An arginine in a loop of the target, Thiamine S protein, lies at the centre of this antibody's site, with a small hydrophobic patch on one side and acidic residues on the other. Every structure and binding outcome described here is a computational prediction rather than a measurement.

Target: MNVKLSGNLARFVNYKKELVLATAGLNTVHDALLKLVETYPALKDIVFDKAGRVKNGYLISLNGRRVDPNTHVEKIAESDCIDVFTAIAGG

Starting antibody Fv: VH: QVQLVESGGGVVQPGRSLRLSCAASGFTFSRSFMHWVRQAPGKGLEWVAIIYEGGITKYYADSVKGRFTISRDNSKNTLHLQMNSLRAEDTAIYYCAREDFEIHGDNASESMDVWGQGTTVTVSS VL: QSVLTQPPSVSEAPRQRVTISCSGSSSNIGLLVVNWYQQFPGKAPKLLIYYNNKRPSGVSDRFSGSKSGTSASLAISGLQSEDEAYYYCAAFDIGLQQDVFGGGTKLTVL

The two are predicted to dock like this:
Amino acid sequence: MNVKLSGNLARFVNYKKELVLATAGLNTVHDALLKLVETYPALKDIVFDKAGRVKNGYLISLNGRRVDPNTHVEKIAESDCIDVFTAIAGG
Amino acid sequence: QVQLVESGGGVVQPGRSLRLSCAASGFTFSRSFMHWVRQAPGKGLEWVAIIYEGGITKYYADSVKGRFTISRDNSKNTLHLQMNSLRAEDTAIYYCAREDFEIHGDNASESMDVWGQGTTVTVSS
Amino acid sequence: QSVLTQPPSVSEAPRQRVTISCSGSSSNIGLLVVNWYQQFPGKAPKLLIYYNNKRPSGVSDRFSGSKSGTSASLAISGLQSEDEAYYYCAAFDIGLQQDVFGGGTKLTVL
């Protein structure tokens, strides 16, 4: 599956704006985001709060639709795309 | 036609409770993030609360935390605001609003693109 | 403070241009998206500008938005009496983890 990051997060993943994650053993958007920060530990405290939830102010989408990253239960597929935005404007 | 209609406002004494409702139509309510925003007489807009599409994740303004509860019933396309321990400063018109989410390349935006007409809450002794 | 600061009122003659300012901070406008809402007296707010400078369908191109640093501006050209309303800027604030509105600006067309 693909994970896309907003430009201001790219520096924590060696300036890769788009990443590929294997979906084996992953069920939900939350699982995918946990795998992401396991792979890139610098993102963990930026994206997640101390309770292990995605912080408020992050806009998480699954295939272009905004979803609740903490409770969204639909099983993710290999063709899915998750976007992680902080709503930072280029203006 | 997308529409939001609030109800449940009224005149109540301090310390009492009210429950507001917002009936949604013309869109897939169960996929929408929803807000409450209030406006005191002669004052500006004040954000009150958000509820995420599944009805579990919720955030509140500090002025209402612990007293107000946002909820939704996706089977009935309704949004609710339970207001407990009401105070005079809670006197306002209460609006429900639908969040619009849009992707702009490697960034995104959120805005409140549809508003109801509001329901008036007056807290007075 | 987290509040977006707007002038309480602005006025200008018909057919002229007016600018409404919105001053924020690095925790809101400086990092995040600005929206603008129009509210006629006795009516619900209406989304006027989103994503700093984009117009929803049905909003005249006389309305434009911009953002620079920690401030945003709404410009209205070709002023008409129908533009008399209250105008609110809005943004998310990272520090408060909440949406915030400006205090609102009353536009008068003289």
């Amino acid at each position: 599956m693909n994970v896309k990051l907003s430009g201001n997060l790219a520096r924590f993943v060696n300036y890769k704006k788009e990443l590929v994650l294997a979906t084996a053993g992953l069920n939900t958007v939350h699982d995918a985001l946990l795998k992401l920060v396991e792979t890139y530990p610098a993102l963990k405290d930026i994206v997640f709060d101390k309770a292990g939830r995605v912080k408020n102010g992050y806009l998480i989408s699954l295939n272009g639709r905004r979803v609740d990253p903490n409770t969204h239960v639909e099983k993710i597929a290999e063709s899915d795309c998750i976007d992680v935005f902080t709503a930072i404007a280029g203006g | 036609q997308v529409q939001l209609v609030e109800s449940g406002g009224g005149v109540v004494q301090p310390g009492r409770s009210l429950r507001l409702s917002c009936a949604a139509s013309g869109f897939t309510f169960s996929r929408s993030f929803m807000h409450w925003v209030r406006q005191a007489p002669g004052k500006g807009l004040e954000w009150v609360a958000i509820i995420y599409e599944g009805g579990i994740t919720k955030y509140y303004a500090d002025s209402v935390k612990g007293r107000f509860t946002i909820s939704r019933d996706n089977s009935k396309n309704t949004l609710h605001l339970q207001m407990n321990s009401l105070r005079a400063e809670d006197t306002a018109i209460y609006y429900c609003a639908r969040e619009d989410f849009e992707i702009h390349g490697d960034n995104a935006s959120e805005s409140m693109d549809v508003w109801g007409q509001g329901t008036t809450v007056t807290v007075s002794s | 403070q987290s509040v977006l600061t707007q002038p309480p009122s602005v006025s200008e003659a018909p057919r002229q241009r007016v600018t409404i300012s919105c001053s924020g901070s690095s925790s809101n406008i400086g990092l995040l998206v600005v929206n603008w809402y129009q509210q006629f007296p006795g009516k619900a707010p209406k989304l006027l500008i989103y994503y700093n400078n984009k117009r929803p369908s049905g909003v005249s191109d006389r309305f434009s938005g911009s953002k620079s640093g920690t401030s945003a501006s709404l410009a209205i050209s070709g002023l008409q009496s129908e533009d008399e309303a209250y105008y609110y800027c809005a943004a998310f604030d990272i520090g408060l983890q909440q949406d915030v509105f400006g205090g609102g600006t009353k536009l008068t067309v003289l």

Numbering is sequential along each chain. Antibody residues carry HC (heavy chain) or LC (light chain), and unprefixed residues belong to the target. The central arginine, Arg66, meets HC Phe33 and HC Phe101 and forms a salt bridge with HC Glu99. CDR-H2 lies along Asp68 and Thr71, CDR-H3 covers Leu59 and Phe85, and the light chain reaches Asn56 and the stretch from Ala87 to Ala89. Each variant is compared with the reference, the best design up to that point.

HC G54H replaces a CDR-H2 glycine that has no steady contact with the target. Predicted affinity increases, and the variant becomes the reference. The histidine packs on Val73 and hydrogen-bonds to Glu74. An imidazole offers both a flat face and a polar edge, which probably suits these unlike neighbours, even though HC Glu53 now sits near the like charge of Glu74.

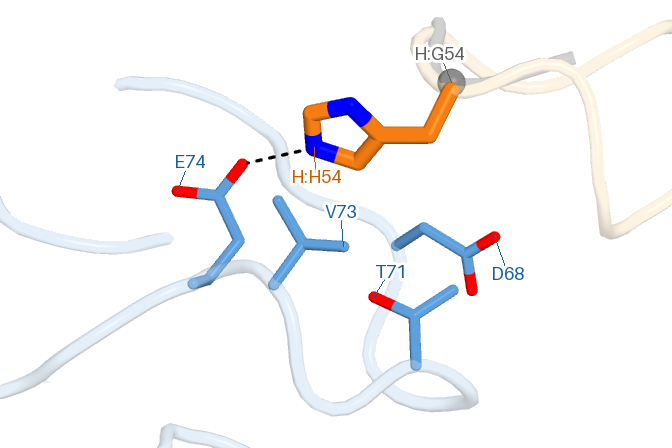
HC G54H near Asp68, Thr71, Val73 and Glu74, with the old residue in gray, the new one in orange and the target in blue. Each close-up shows one of several predicted models, with close polar atoms joined by dashes; a bond that most other predictions lack is treated as absent in the text.

HC F33Y adds a hydroxyl to the CDR-H1 ring that rests on Arg66 and Val67. The variant is predicted to be strongly affinity-lowering and is set aside. No reliable binding arrangement emerges, so contacts cannot explain the loss.

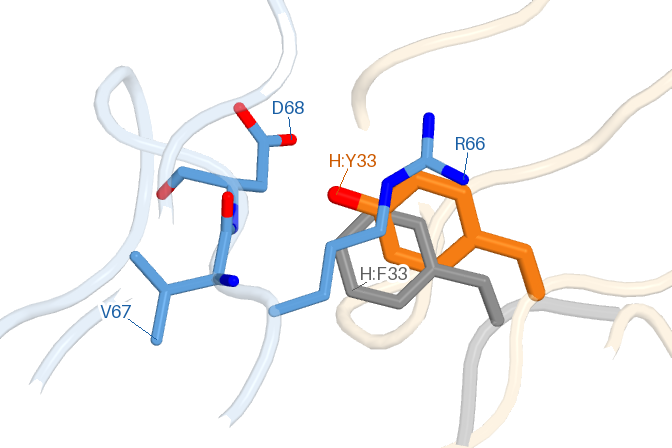
HC F33Y with Arg66, Val67 and Asp68.

The same HC F33Y is next combined with HC R31L and LC I94L. HC Arg31 lies against the similarly charged Arg65, while LC Ile94 only grazes Ala87. Binding is expected to be greatly reduced, and the reference stands. Again the complex cannot be modelled with confidence. Since the tyrosine does as much alone, little is learned about either leucine.

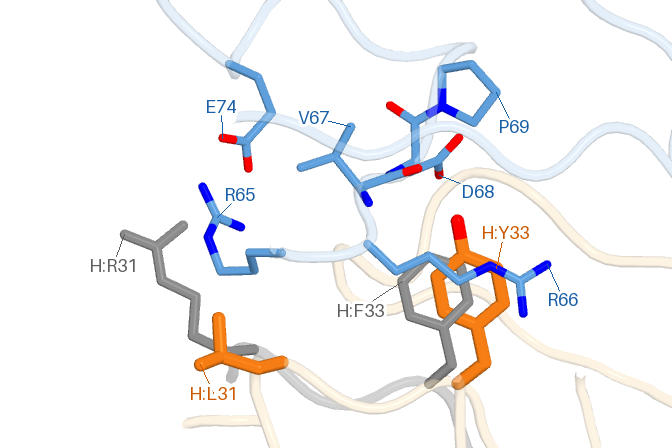
HC F33Y and HC R31L beside the segment from Arg65 to Pro69, and Glu74.

HC F101L alters the CDR-H3 residue that lies across Leu59, Ser61, Arg66 and Phe85. Predicted affinity decreases sharply, so the phenylalanine stays. The model gives no dependable placement, but leucine plausibly lacks the broad face needed to span both the hydrophobic patch and the arginine.

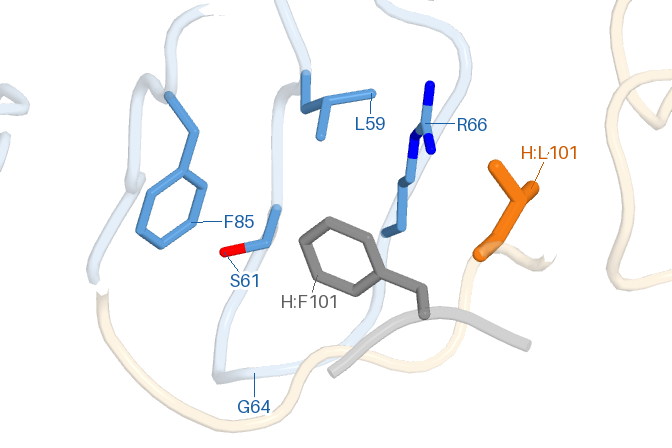
HC F101L among Leu59, Ser61, Gly64, Arg66 and Phe85.

Another variant joins HC Y52S, HC E53K and LC L32W. In the reference, HC Tyr52 hydrogen-bonds to Arg66 and packs on Asp68. HC Glu53 touches Val67 and Asp68 and bonds to the latter's backbone, despite the nearby acidic side chains, and LC Leu32 rests on Ala87 and Ile88. The set is modelled as strongly affinity-lowering and is not kept. The new contacts look reasonable: the serine bonds to Asp68, the lysine pairs with Glu74, and the tryptophan covers Leu59, Thr86 and Ala87. The lost hydrogen bonds may outweigh these gains, though no single substitution can be blamed.

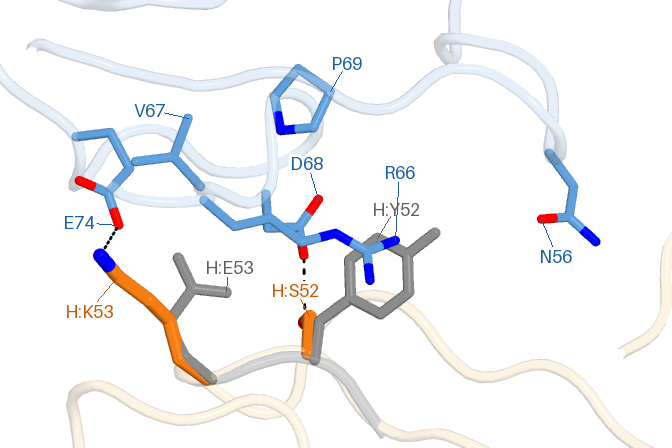
HC E53K and HC Y52S near Asn56, Arg66, Val67, Asp68 and Glu74.

HC Y52W alone enlarges the aromatic residue that touches Arg66 and Asp68. Predicted binding is reduced, and the tyrosine is retained. The indole packs on Asp68 and Pro69, and its neighbours find new partners, including a salt bridge from HC Glu53 to Arg65. The hydrogen bond to Arg66 disappears, however, suggesting that a well-placed hydroxyl is worth more here than extra surface.

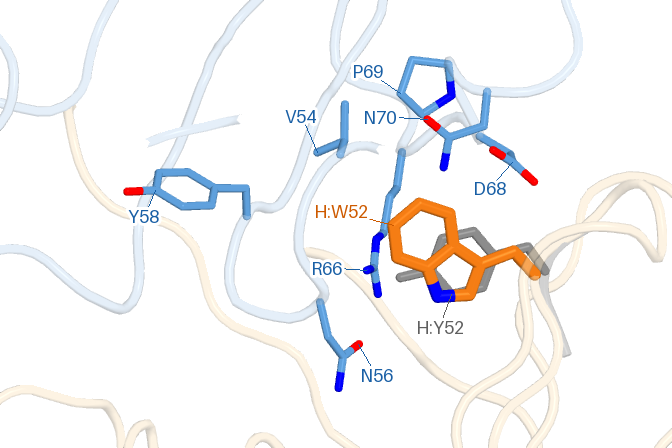
HC Y52W with Asn56, Arg66, Asp68, Pro69 and Asn70.

HC Y52W then appears with HC R31P, which replaces the arginine facing Arg65, and HC F101Y, which modifies the ring between Arg66 and the hydrophobic patch. Computed affinity decreases, leaving the reference unchanged. The proline scarcely reaches Arg66, and the tryptophan again lies on Asp68 and Pro69. HC Tyr101 keeps Leu59 and Arg66 and bonds to the arginine's backbone, but leaves Ser61 and Phe85. The tryptophan could account for the decline by itself, so the other substitutions remain unresolved.

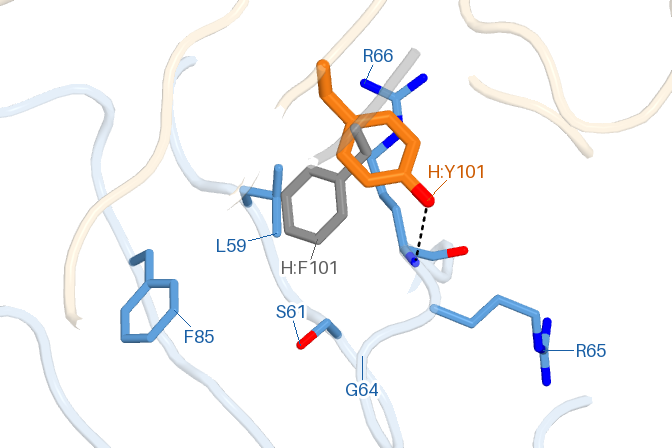
HC F101Y among Leu59, Ser61, Arg65, Arg66 and Phe85.

HC R31L, HC E110V and LC I94L come next. HC Arg31 still faces Arg65, and LC Ile94 brushes Ala87. HC Glu110, paired with Arg66 in the starting model, has no steady partner in the reference. The variant is predicted to be affinity-enhancing, and all three substitutions are carried forward. HC Leu31 packs on Arg65 without charge repulsion, HC Val110 meets Leu59, and LC Leu94 settles on Ala87. HC Phe101 also gains Arg65. Relief of repulsion and fuller nonpolar packing are likely reasons, but the credit belongs to the set.

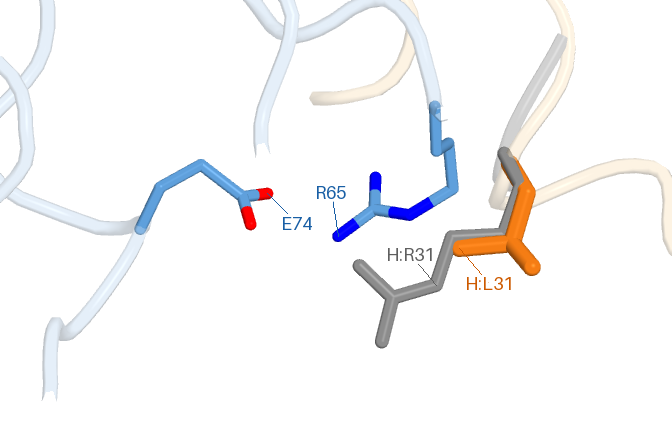
HC R31L with Arg65 and Glu74.

On this background, HC F33Y alters the ring on Arg66 and Val67, while LC G30M and LC G95L replace glycines with no steady target contact. Binding is expected to be much reduced, and none is adopted. Neither new light-chain side chain engages the target. HC Tyr33 stays on Arg66 and bonds to the backbone of Val67 and Asp68, while HC Tyr52 loses its bond to Arg66, a possible source of the penalty.

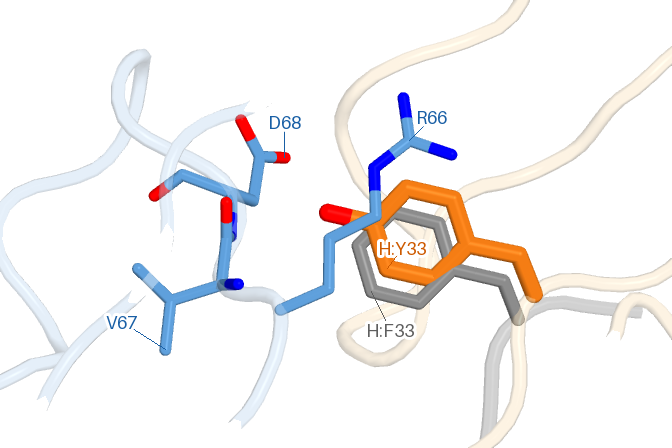
HC F33Y beside Arg66, Val67 and Asp68.

LC G95L by itself changes only the CDR-L3 glycine, which stands clear of the target. Predicted affinity is about the same, and the reference is kept. The leucine also finds no partner, so it is unlikely to have driven the preceding loss.

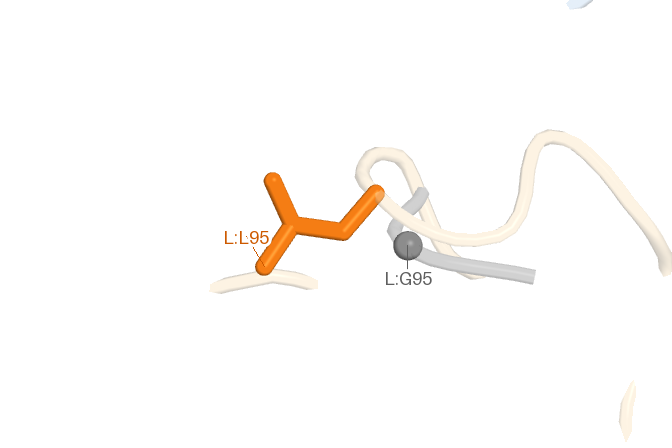
LC G95L, with no target residue close enough to be drawn.

HC F33E, HC Y52K and LC F92L replace aromatic residues that touch, respectively, Arg66 and Val67, Arg66 and Asp68, and Asn56. The combination is computed to be strongly affinity-lowering and is dropped. The glutamate forms a salt bridge with Arg66, the lysine bonds to Asn56 and lies on Asp68, and the leucine touches Asn56 and Gly57. Yet the antibody shifts, and HC Leu31 and HC Phe101 both leave Arg65. Complementary charge apparently cannot make up for the loss of these rings together.

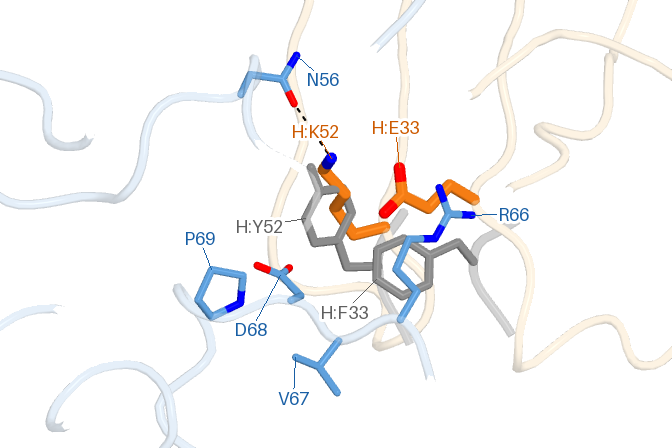
HC Y52K and HC F33E near Asn56, Arg66, Val67 and Asp68.

HC F33Y is now applied alone to the current reference, where the phenylalanine still rests on Arg66 and Val67. Modelled binding is greatly reduced, and phenylalanine remains. The hydroxyl again accompanies backbone bonds to Val67 and Asp68, while HC Tyr52 loses Arg66 and HC Phe101 loses Arg65. Every variant containing this tyrosine has fared badly, perhaps because accommodating the hydroxyl disturbs the surrounding fit. A new hydrogen bond need not be a net gain.

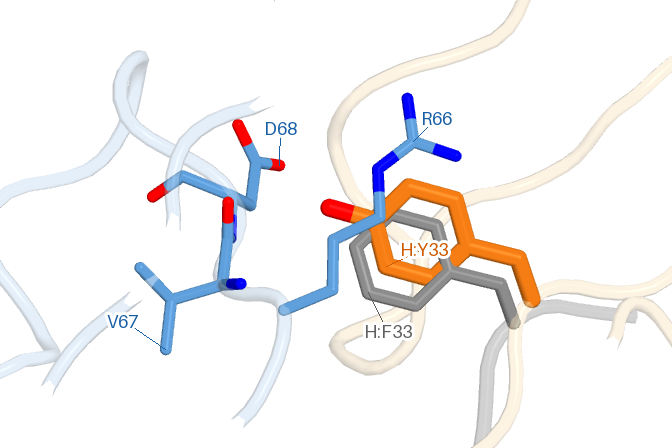
HC F33Y against Arg66, Val67 and Asp68.

HC H54G removes the side chain that meets Val73 and Glu74. Predicted affinity decreases, so the histidine is kept. Glycine makes neither contact, and LC Phe92 also leaves Asn56. Although HC Glu53 is no longer near Glu74, that relief seems insufficient, which supports a contribution from the histidine on both backgrounds.

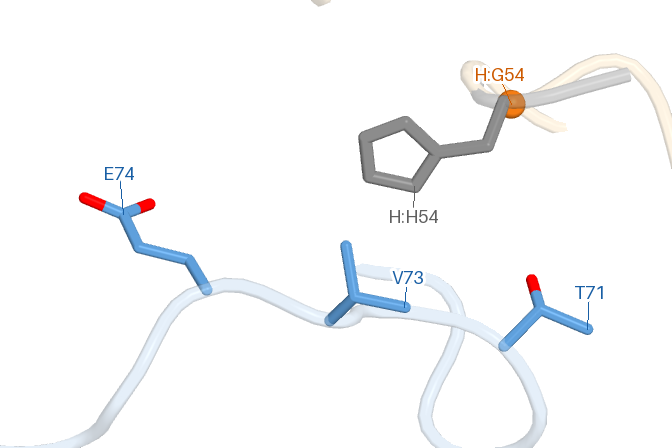
HC H54G with Thr71, Val73 and Glu74.

HC Y52I, HC I103V and LC N52F change the tyrosine on Arg66 and Asp68, an isoleucine on Gly64 and Phe85, and an asparagine that skims Gly91. The variant is predicted to be strongly affinity-lowering and is not retained. The antibody docks differently: HC Ile52 only brushes Tyr58 and Thr86, HC Val103 meets Lys17, and LC Phe52 has no steady partner. With the whole arrangement altered, the individual effects cannot be separated.

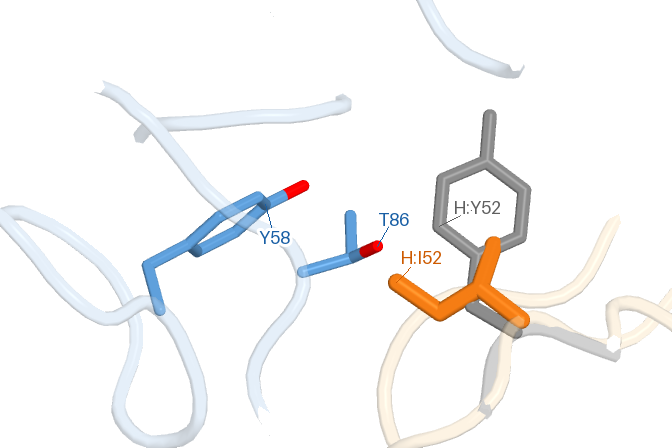
HC Y52I with Tyr58 and Thr86, the earlier antibody overlaid on the new arrangement.

LC L31Y enlarges a CDR-L1 residue lying on Ile88. Binding is expected to be roughly maintained, and the reference stands. The tyrosine keeps Ile88 and bonds backbone to backbone with Ala89, while HC Phe101 loses Arg65. Leucine made that same bond in the starting model, so it is probably no special benefit of the ring.

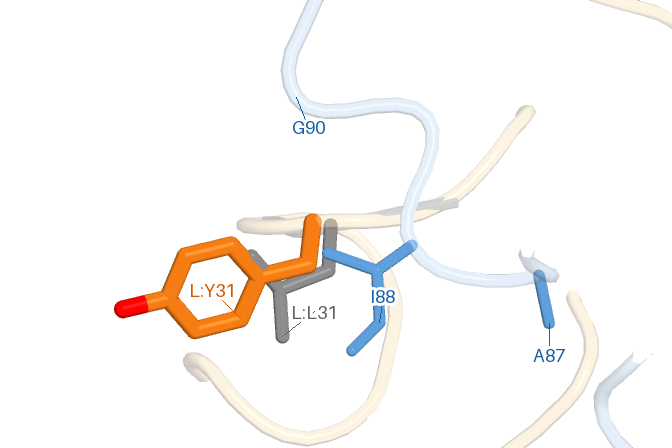
LC L31Y near Ala87, Ile88 and Gly90.

LC Y51F removes the hydroxyl from a CDR-L2 residue in marginal contact with Gly91. Computed affinity is essentially maintained, and the substitution is not adopted. The phenylalanine has no steady contact, suggesting that this edge of the site contributes little.

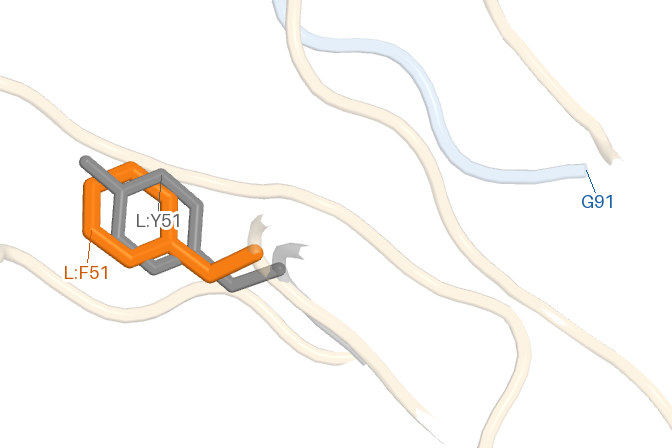
LC Y51F with Gly91.

HC L31R, HC E99W and LC F92E replace the leucine on Arg65, the glutamate paired with Arg66 and the ring on Asn56. The variant is modelled as strongly affinity-lowering, and the reference is unchanged. No trustworthy complex is obtained. Restoring a positive charge near Arg65 and removing the counter-charge of Arg66 are both plausible liabilities, but neither is isolated.

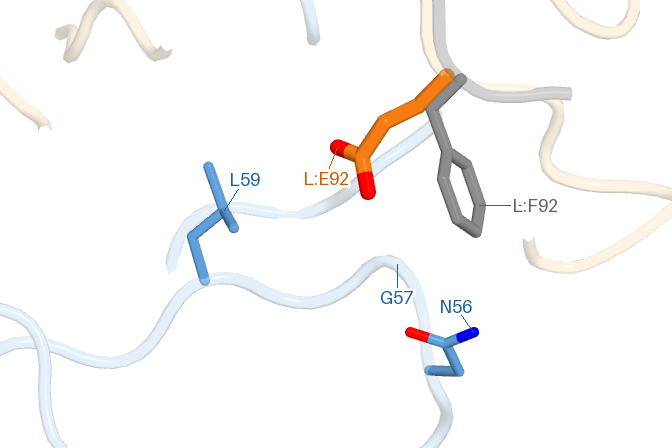
LC F92E near Asn56, Gly57 and Leu59, with the variant overlaid on the reference arrangement.

The best design overall carries HC R31L, HC G54H, HC E110V and LC I94L. Its interface is modelled with confidence, and its predicted binding is far better than that of the starting antibody.

Final antibody Fv: VH: QVQLVESGGGVVQPGRSLRLSCAASGFTFSLSFMHWVRQAPGKGLEWVAIIYEHGITKYYADSVKGRFTISRDNSKNTLHLQMNSLRAEDTAIYYCAREDFEIHGDNASVSMDVWGQGTTVTVSS VL: QSVLTQPPSVSEAPRQRVTISCSGSSSNIGLLVVNWYQQFPGKAPKLLIYYNNKRPSGVSDRFSGSKSGTSASLAISGLQSEDEAYYYCAAFDLGLQQDVFGGGTKLTVL

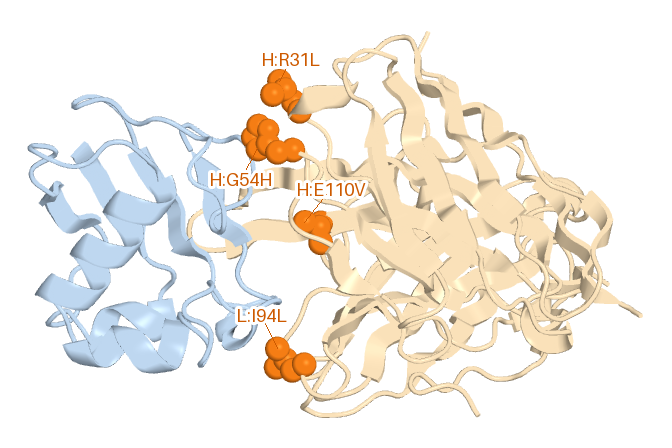
The final complex, with the target in pale blue, the antibody in pale orange and side chains that differ from the start as orange spheres.

The predictions favor a binder that surrounds Arg66 with particular aromatic residues: phenylalanine at HC 33, phenylalanine at HC 101 reaching across to Leu59 and Phe85, and tyrosine at HC 52 supplying a hydrogen bond. The glutamate at HC 99 provides the counter-charge, although it is never varied alone. Beside this core, they favor histidine at HC 54 for Val73 and Glu74 and, as a group, aliphatic side chains at HC 31, HC 110 and LC 94 for Arg65, Leu59 and Ala87. The substitutions tried alone at LC 31, LC 51 and LC 95 make little predicted difference. The changes to avoid are a hydroxyl on the ring at HC 33, leucine at HC 101, tryptophan at HC 52, glycine at HC 54, and combinations that trade the central aromatic contacts for new charge pairs.